Q: The target is a DUF3077 domain-containing protein from Pseudomonas: MDKTKPNRSRSTKADNSATAARSKLSLFSVSSDVDTETLLANAAETFSSVNNLISNLAFELEGAHRGLALGIQQMTEQGLLLVDKALEQVAPV

The starting nanobody, numbered sequentially along its chain, is: QLQLVESGGGLVQAGGSMRLSCAASRNIANYLVGWHRQAPGKQRELVAKIQVVVANDADSVKGRFTISRDNTKNTVYLQMNSLKVEDTAVYYCAALDVLTADIYWGQGTQVTVSS

In silico complex, binder last:
């Protein structure tokens, strides 16, 4: 998926002025139910779980199916590394 | 073409610890490597695996086994703690080449846990 033409207009965040204003109030926080650190932690847990499942399966498959599972495992591991790095960058001290 | 040799097995009392080694004949830093075990009359089971960065143990040994890698020696280790009699098995190292999907197995090392 791709990209059907996603919105290309990048209104950074808010917007030109409101963000500028910043809101002013507080920045646009994602609510406490959805803050960035929580989203990343849940994404990391999800990728770790997928990585565990697919690597177990790779040891049981053969031939082309094993190759497919290994491809999925490699992509999942890369995603996990990226999310873990992002989480380190936003975690509170 | 890749050869794997396990070592470090032997007899240990329940509650003890033991470390297994899987020495590879060439660099396996980018392989998916797993330790499996097979007790008499049982099917072979994966007990721990390590990818490039992430390592996991299986639920059957949860929290007791730790897999690690030393790339300078082309060796993967399995640290086994709090051993139980039911951990008695032949332990095998396997390496999956993620580019070719080929799998390579060692010959196994016996671990015997006495009560």
């Amino acid at each position: 998926m791709d990209k059907t033409k996603p919105n290309r207009s990048r209104s950074t965040k808010a917007d030109n002025s409101a963000t500028a204003a910043r809101s002013k109030l507080s920045l646009f926080s994602v609510s406490s139910d959805v803050d960035t650190e929580t989203l990343l932690a849940n994404a990391a847990e999800t990728f770790s779980s997928v990585n565990n499942l697919i690597s177990n399966l790779a040891f049981e498959l053969e031939g082309a199916h094993r190759g497919l599972a290994l491809g999925i495992q490699q992509m999942t591991e890369q995603g996990l590394l990226l999310v873990d790095k992002a989480l380190e960058q936003v975690a509170p001290v | 073409q890749l050869q794997l040799v396990e070592s470090g097995g032997g007899l240990v009392q329940a509650g003890g610890s033991m470390r297994l080694s899987c020495a590879a004949s060439r660099n396996i830093a980018n392989y998916l490597v797993g330790w499996h075990r097979q007790a008499p009359g049982k099917q072979r089971e994966l007990v721990a695996k390590i990818q490039v960065v992430v390592a996991n143990d299986a639920d059957s040994v949860k929290g007791r086994f730790t897999i690690s890698r030393d790339n300078t020696k082309n060796t993967v280790y399995l640290q086994m703690n709090s051993l139980k009699v039911e951990d008695t098995a032949v332990y095998y190292c396997a390496a999956l080449d993620v580019l070719t999907a080929d799998i390579y197995w060692g010959q196994g090392t016996q671990v015997t846990v006495s009560s």

A: All structures and binding effects discussed here are computed estimates, which only experiments could confirm.

Q: What does glutamine in place of the binder's Asp102 do?

A: The design ranks about level with the start, which remains the current lead. Either side chain at this CDR3 position only grazes target Arg66, so there seems little to gain or lose.

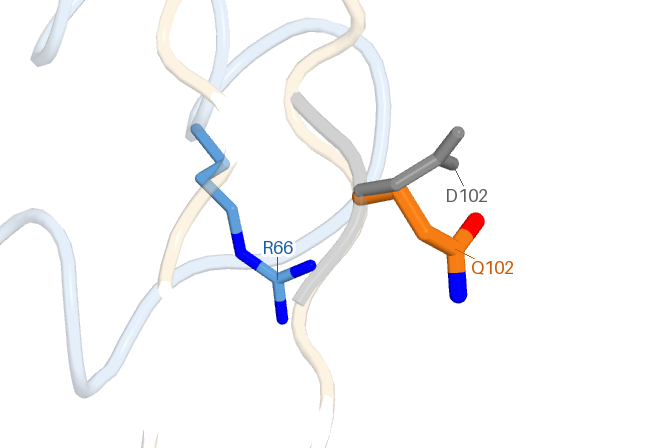
Glutamine in place of Asp102 beside target Arg66, with the old side chain gray, the new one orange and the target's residues blue. In every panel, a dashed line is a polar contact in that particular model; the discussion ignores those that don't recur across predictions.

Q: And histidine in place of Gly34, with aspartate in place of Ala94?

A: That scores below the current lead. Binder Ala94 in CDR3 rests against target Phe59, which Gly34 in CDR1 just reaches. The variant has no reliable modelled placement, but added bulk and charge may suit that aromatic ring poorly.

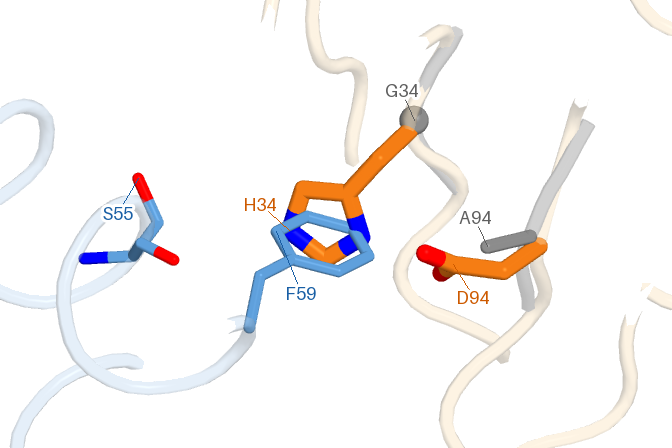
Histidine in place of Gly34 and aspartate in place of Ala94, overlaid on the earlier pose, with target Ser55 and Phe59.

Q: What about proline in place of Val98 and glutamine in place of Ile103?

A: This design ranks far higher and becomes the current lead. In CDR3, proline keeps valine's contact with target Gln74, while glutamine still lies against target Arg66 and adds a hydrogen bond that isoleucine's side chain cannot make. Elsewhere, binder Leu32 meets target Leu70, and binder Val54 gains packing and a backbone hydrogen bond with target Glu77. Neither change can be credited alone.

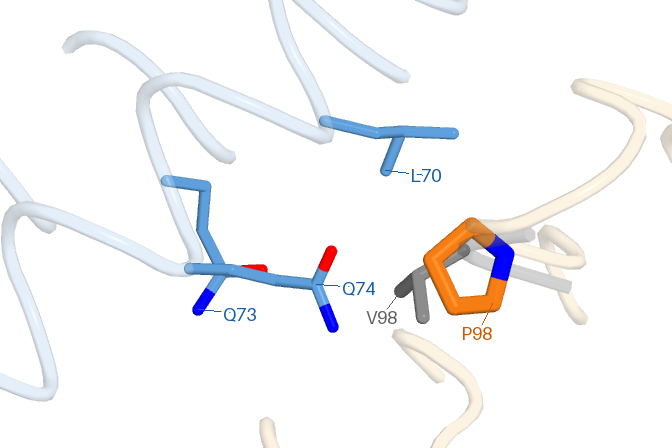
Proline in place of Val98, with target Leu70, Gln73 and Gln74.

Q: How does tyrosine in place of that Gln103 fare?

A: It is predicted to bind more weakly. The ring touches target Phe59 and Arg66, but the hydrogen bond to Arg66 goes, as does binder Leu46's contact with target Asn56. The added packing apparently fails to compensate.

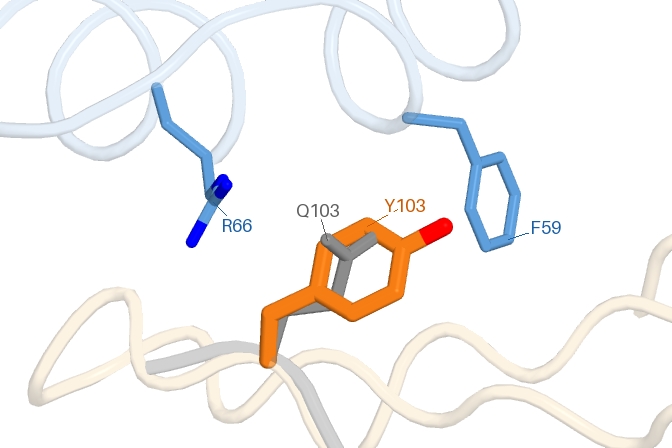
Tyrosine in place of Gln103, with target Phe59 and Arg66.

Q: What about leucine in place of Val33 and tyrosine in place of Val52?

A: The pair ranks far lower. Binder residue 33 stays at the fringe of target Phe59. In CDR2, tyrosine leans on target Glu77, which valine hardly reaches, and binder Gln51 gains a hydrogen bond to target Gln73. However, binder Val54 loses both its contacts with Glu77, suggesting that the loop is displaced.

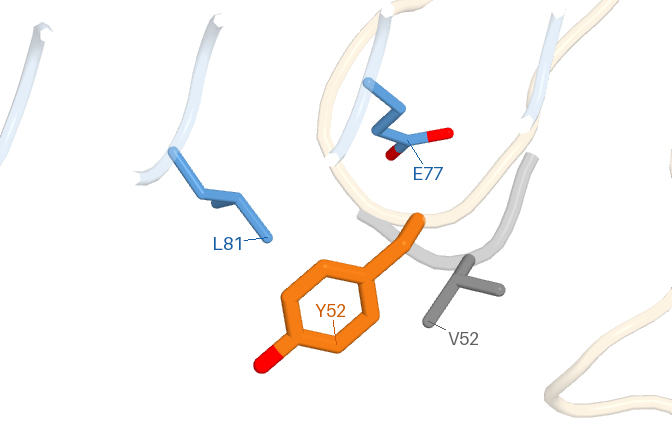
Tyrosine in place of Val52, with target Glu77 and Leu81.

Q: And tyrosine in place of Asp57, with arginine in place of Gln103?

A: These changes are predicted to stabilize the complex, and both enter the current lead. Binder residue 57 has no lasting target contact either way. Arginine hydrogen-bonds to the backbone of target Phe59 instead of to Arg66, yet still lies against Arg66 despite their like charges. Binder Gln51 gains a hydrogen bond to target Gln73, while binder Val54 and Ala94 meet target Leu80 and Phe59, respectively. These gains may outweigh the repulsion.

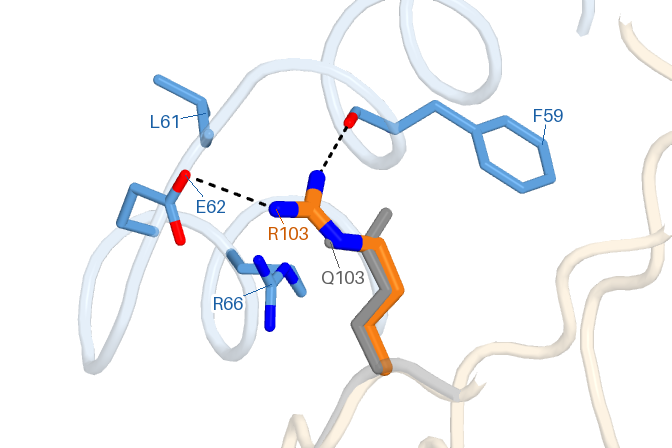
Arginine in place of Gln103, with target Phe59, Leu61, Glu62 and Arg66.

Q: What happens with tyrosine in place of Gln51 and valine in place of Arg103?

A: The design scores far below the current lead. Binder Gln51 sits against target Gln73 and Glu77, where a ring may not fit, and valine cannot reproduce arginine's hydrogen bond. With no dependable structure for the variant, this remains inference.

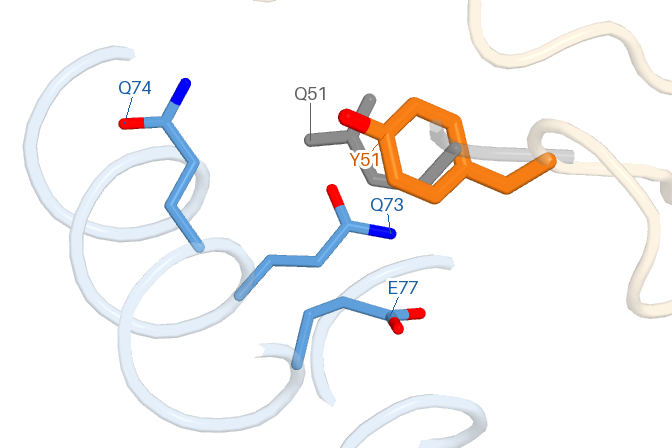
Tyrosine in place of Gln51, with target Gln73, Gln74 and Glu77.

Q: How about lysine in place of Val54 and glutamate in place of Arg103?

A: Together they are predicted to destabilize the complex. Glutamate forms a salt bridge with target Arg66 but gives up the bond to the Phe59 backbone. Lysine keeps target Leu80 but loses Glu77, and binder Lys49 and Ala94 come off target Phe59. Pairing the charges seems insufficient to cover those losses.

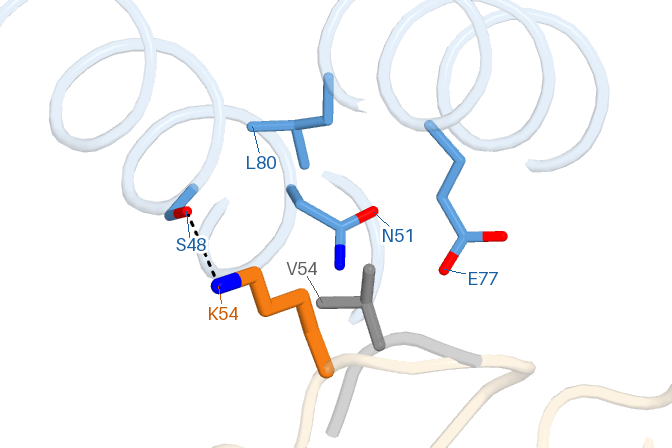
Lysine in place of Val54, with target Ser48, Asn51, Glu77 and Leu80.

Q: And isoleucine in place of Val33, with glutamine in place of Arg103?

A: This ranks lower. Isoleucine, like valine, scarcely meets target Phe59. Glutamine trades the bond to that residue's backbone for one to target Arg66, and binder Lys49 loses its Phe59 contact. Either change could be responsible.

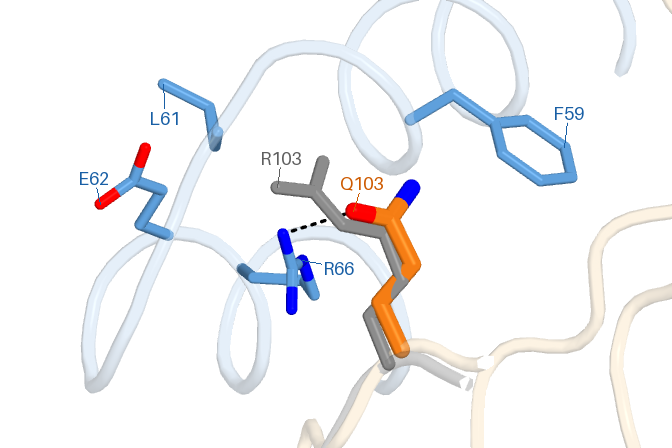
Glutamine in place of Arg103, with target Phe59, Leu61, Glu62 and Arg66.

Q: What does glycine in place of Gln51 do?

A: It is predicted to bind far more tightly, making this design the current lead. Glycine gives up the hydrogen bond to target Gln73 and most contact with Gln73 and Glu77, while binder Leu32 now reaches Gln73. Contacts alone hardly explain so large a gain; removing the side chain may relieve crowding or let CDR2 bend more comfortably.

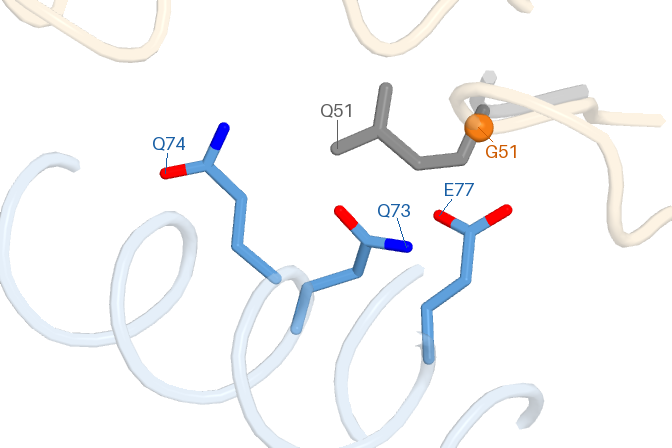
Glycine in place of Gln51, with target Gln73, Gln74 and Glu77.

Q: What about threonine in place of the binder's Asn56?

A: It scores about the same, so asparagine stays. Both small polar residues touch target Asn52, and the hydrogen bond shifts from target Asn51 to Asn52. Binder Leu32 loses target Gln73 at no evident cost.

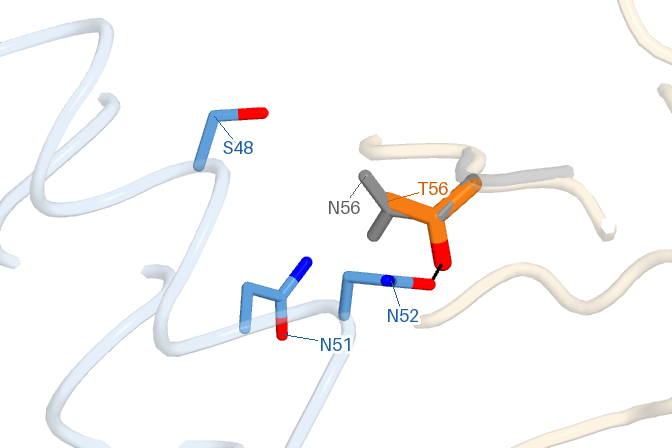
Threonine in place of binder Asn56, with target Ser48, Asn51 and Asn52.

Q: And tyrosine in place of that Asn56, with leucine in place of Pro98?

A: That design ranks far lower and yields no trustworthy binding arrangement. Tyrosine may be too large for asparagine's spot by target Asn51 and Asn52, or losing proline's rigidity may loosen CDR3 at target Gln74.

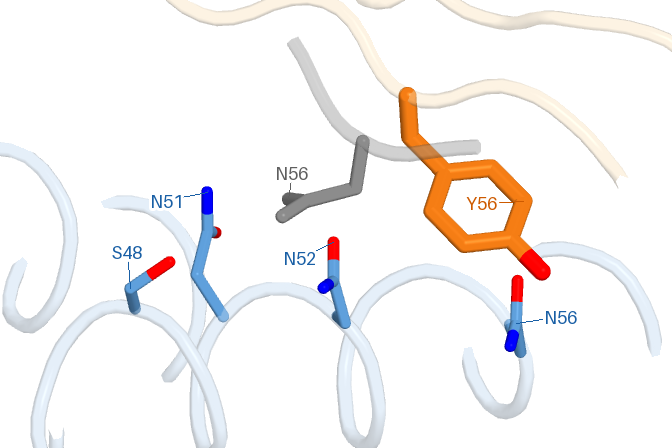
Tyrosine in place of binder Asn56, with target Ser48, Asn51, Asn52 and Asn56.

Q: How does arginine in place of Ala101 fare?

A: It is predicted to destabilize the complex greatly. The backbone bond to target Arg66 survives, but alanine's packing there gives way to contacts with target Ala64 and Gly67. Binder Leu32 loses target Gln73, and binder Asn56 its bond to target Asn51. A long, positive side chain near Arg66 may shift the whole binder.

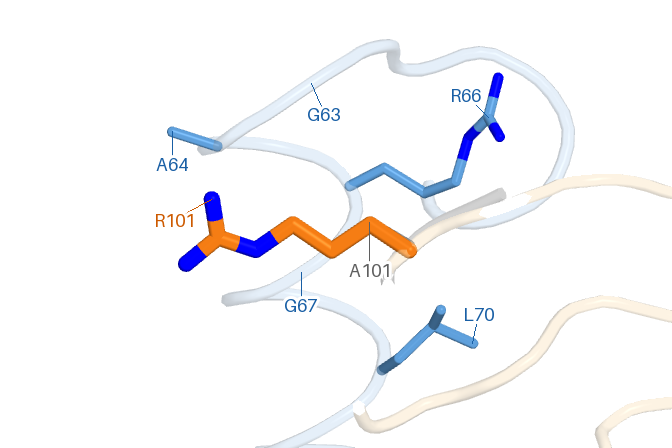
Arginine in place of Ala101, with target Gly63, Ala64, Arg66, Gly67 and Leu70.

Q: What about asparagine in place of Leu96 and glutamine in place of Arg103?

A: The ranking is essentially unchanged, and the current lead stands. Asparagine retains leucine's contacts with target Phe59 and Leu70 but drops Ala58 and Arg66. Glutamine here keeps the bond to the Phe59 backbone without putting a positive charge beside Arg66, so the effects may cancel.

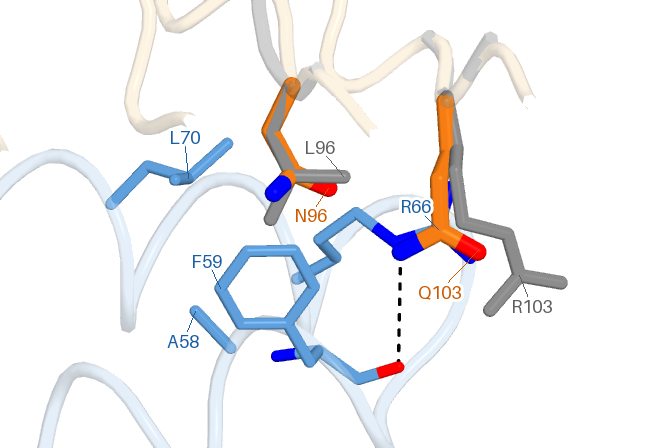
Asparagine in place of Leu96 and glutamine in place of Arg103, with target Ala58, Phe59, Arg66 and Leu70.

Q: And arginine in place of Val53, with isoleucine in place of Arg103?

A: This roughly ties the current lead and is not kept. Binder residue 53 still touches target Leu81 and bonds to Glu77 through its backbone, which may explain the tolerance. Isoleucine lies against target Phe59 and Arg66, shedding both a hydrogen bond and the charge repulsion.

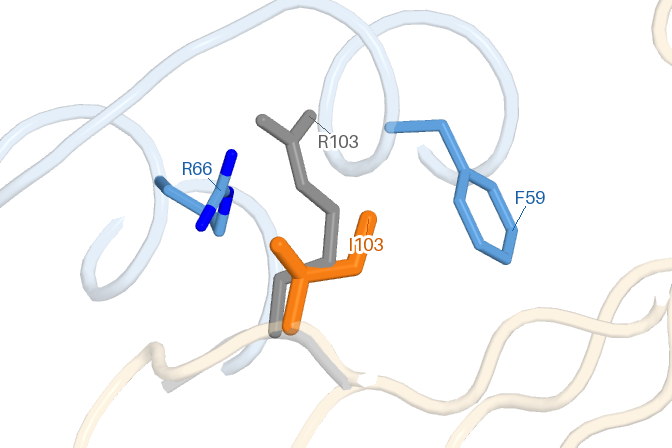
Isoleucine in place of Arg103, with target Phe59 and Arg66.

Q: What happens with tryptophan in place of Gly34?

A: The design is predicted to bind far more weakly, and its position on the target is uncertain. Glycine only brushes target Phe59, but there may be no room there for a large ring.

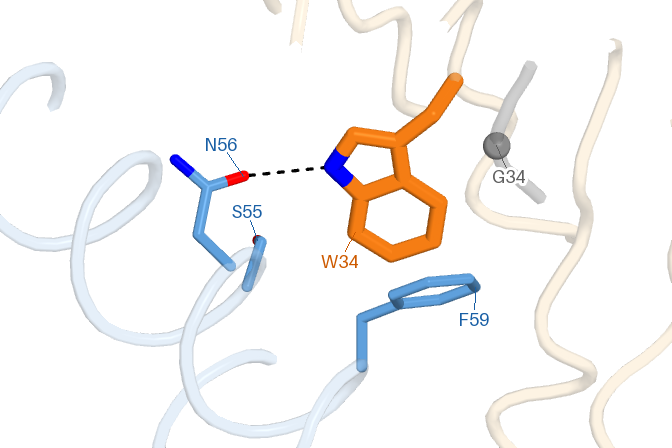
Tryptophan in place of Gly34, with target Ser55, Asn56 and Phe59.

Q: How about leucine in place of both Val33 and Lys49?

A: It scores far below the current lead. Binder Leu49 still touches target Ser55 and Phe59 but cannot make lysine's hydrogen bonds to target Asn52 and Asn56. Binder Leu33 has no stable target contact, binder Leu46 leaves Phe59, and binder Asn56 loses its bond to target Asn51. The missing polar contacts are a plausible cause, though Leu33 appears in both this and another much lower-ranked design.

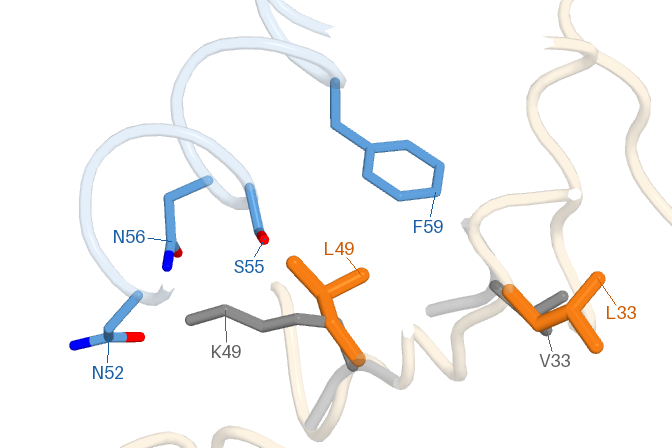
Leucine in place of Lys49 and Val33, with target Asn52, Ser55, Asn56 and Phe59.

Q: Which design ranks highest overall?

A: The one carrying Gly51, Tyr57, Pro98 and Arg103, which ranks far higher than the start and has a confidently predicted interface: QLQLVESGGGLVQAGGSMRLSCAASRNIANYLVGWHRQAPGKQRELVAKIGVVVANYADSVKGRFTISRDNTKNTVYLQMNSLKVEDTAVYYCAALDPLTADRYWGQGTQVTVSS

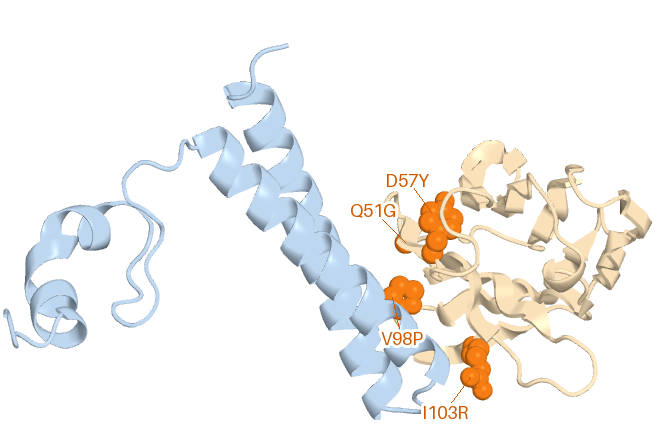
The whole final complex, target pale blue and binder pale orange, with side chains that differ from the start as orange spheres.

Q: What does this target want from a binder?

A: The predictions favor mostly nonpolar cover for Phe59 on the target's helical face, supplied by binder Leu32, His36, Leu46, Ala94 and Leu96. Next to that, they favor polar side chains at binder Lys49 and Asn56 to bond with the target's asparagines. The backbone of binder Val52 to Val54 holds target Glu77, while Val53 and Val54 meet target Leu81 and Leu80. In CDR3, Pro98 rests on target Gln74 and the small Ala101 on Arg66. Arginine is retained at binder position 103, although glutamine and isoleucine each match it in one paired design.

They also favor glycine at binder positions 34 and 51, the latter giving the clearest gain from a single change. They disfavor tryptophan at 34, arginine at 101 and tyrosine at 103. Less certainly, because these changes come in pairs, they disfavor tyrosine at 51, 52 or 56, lysine at 54, and leucine at 33 or 49.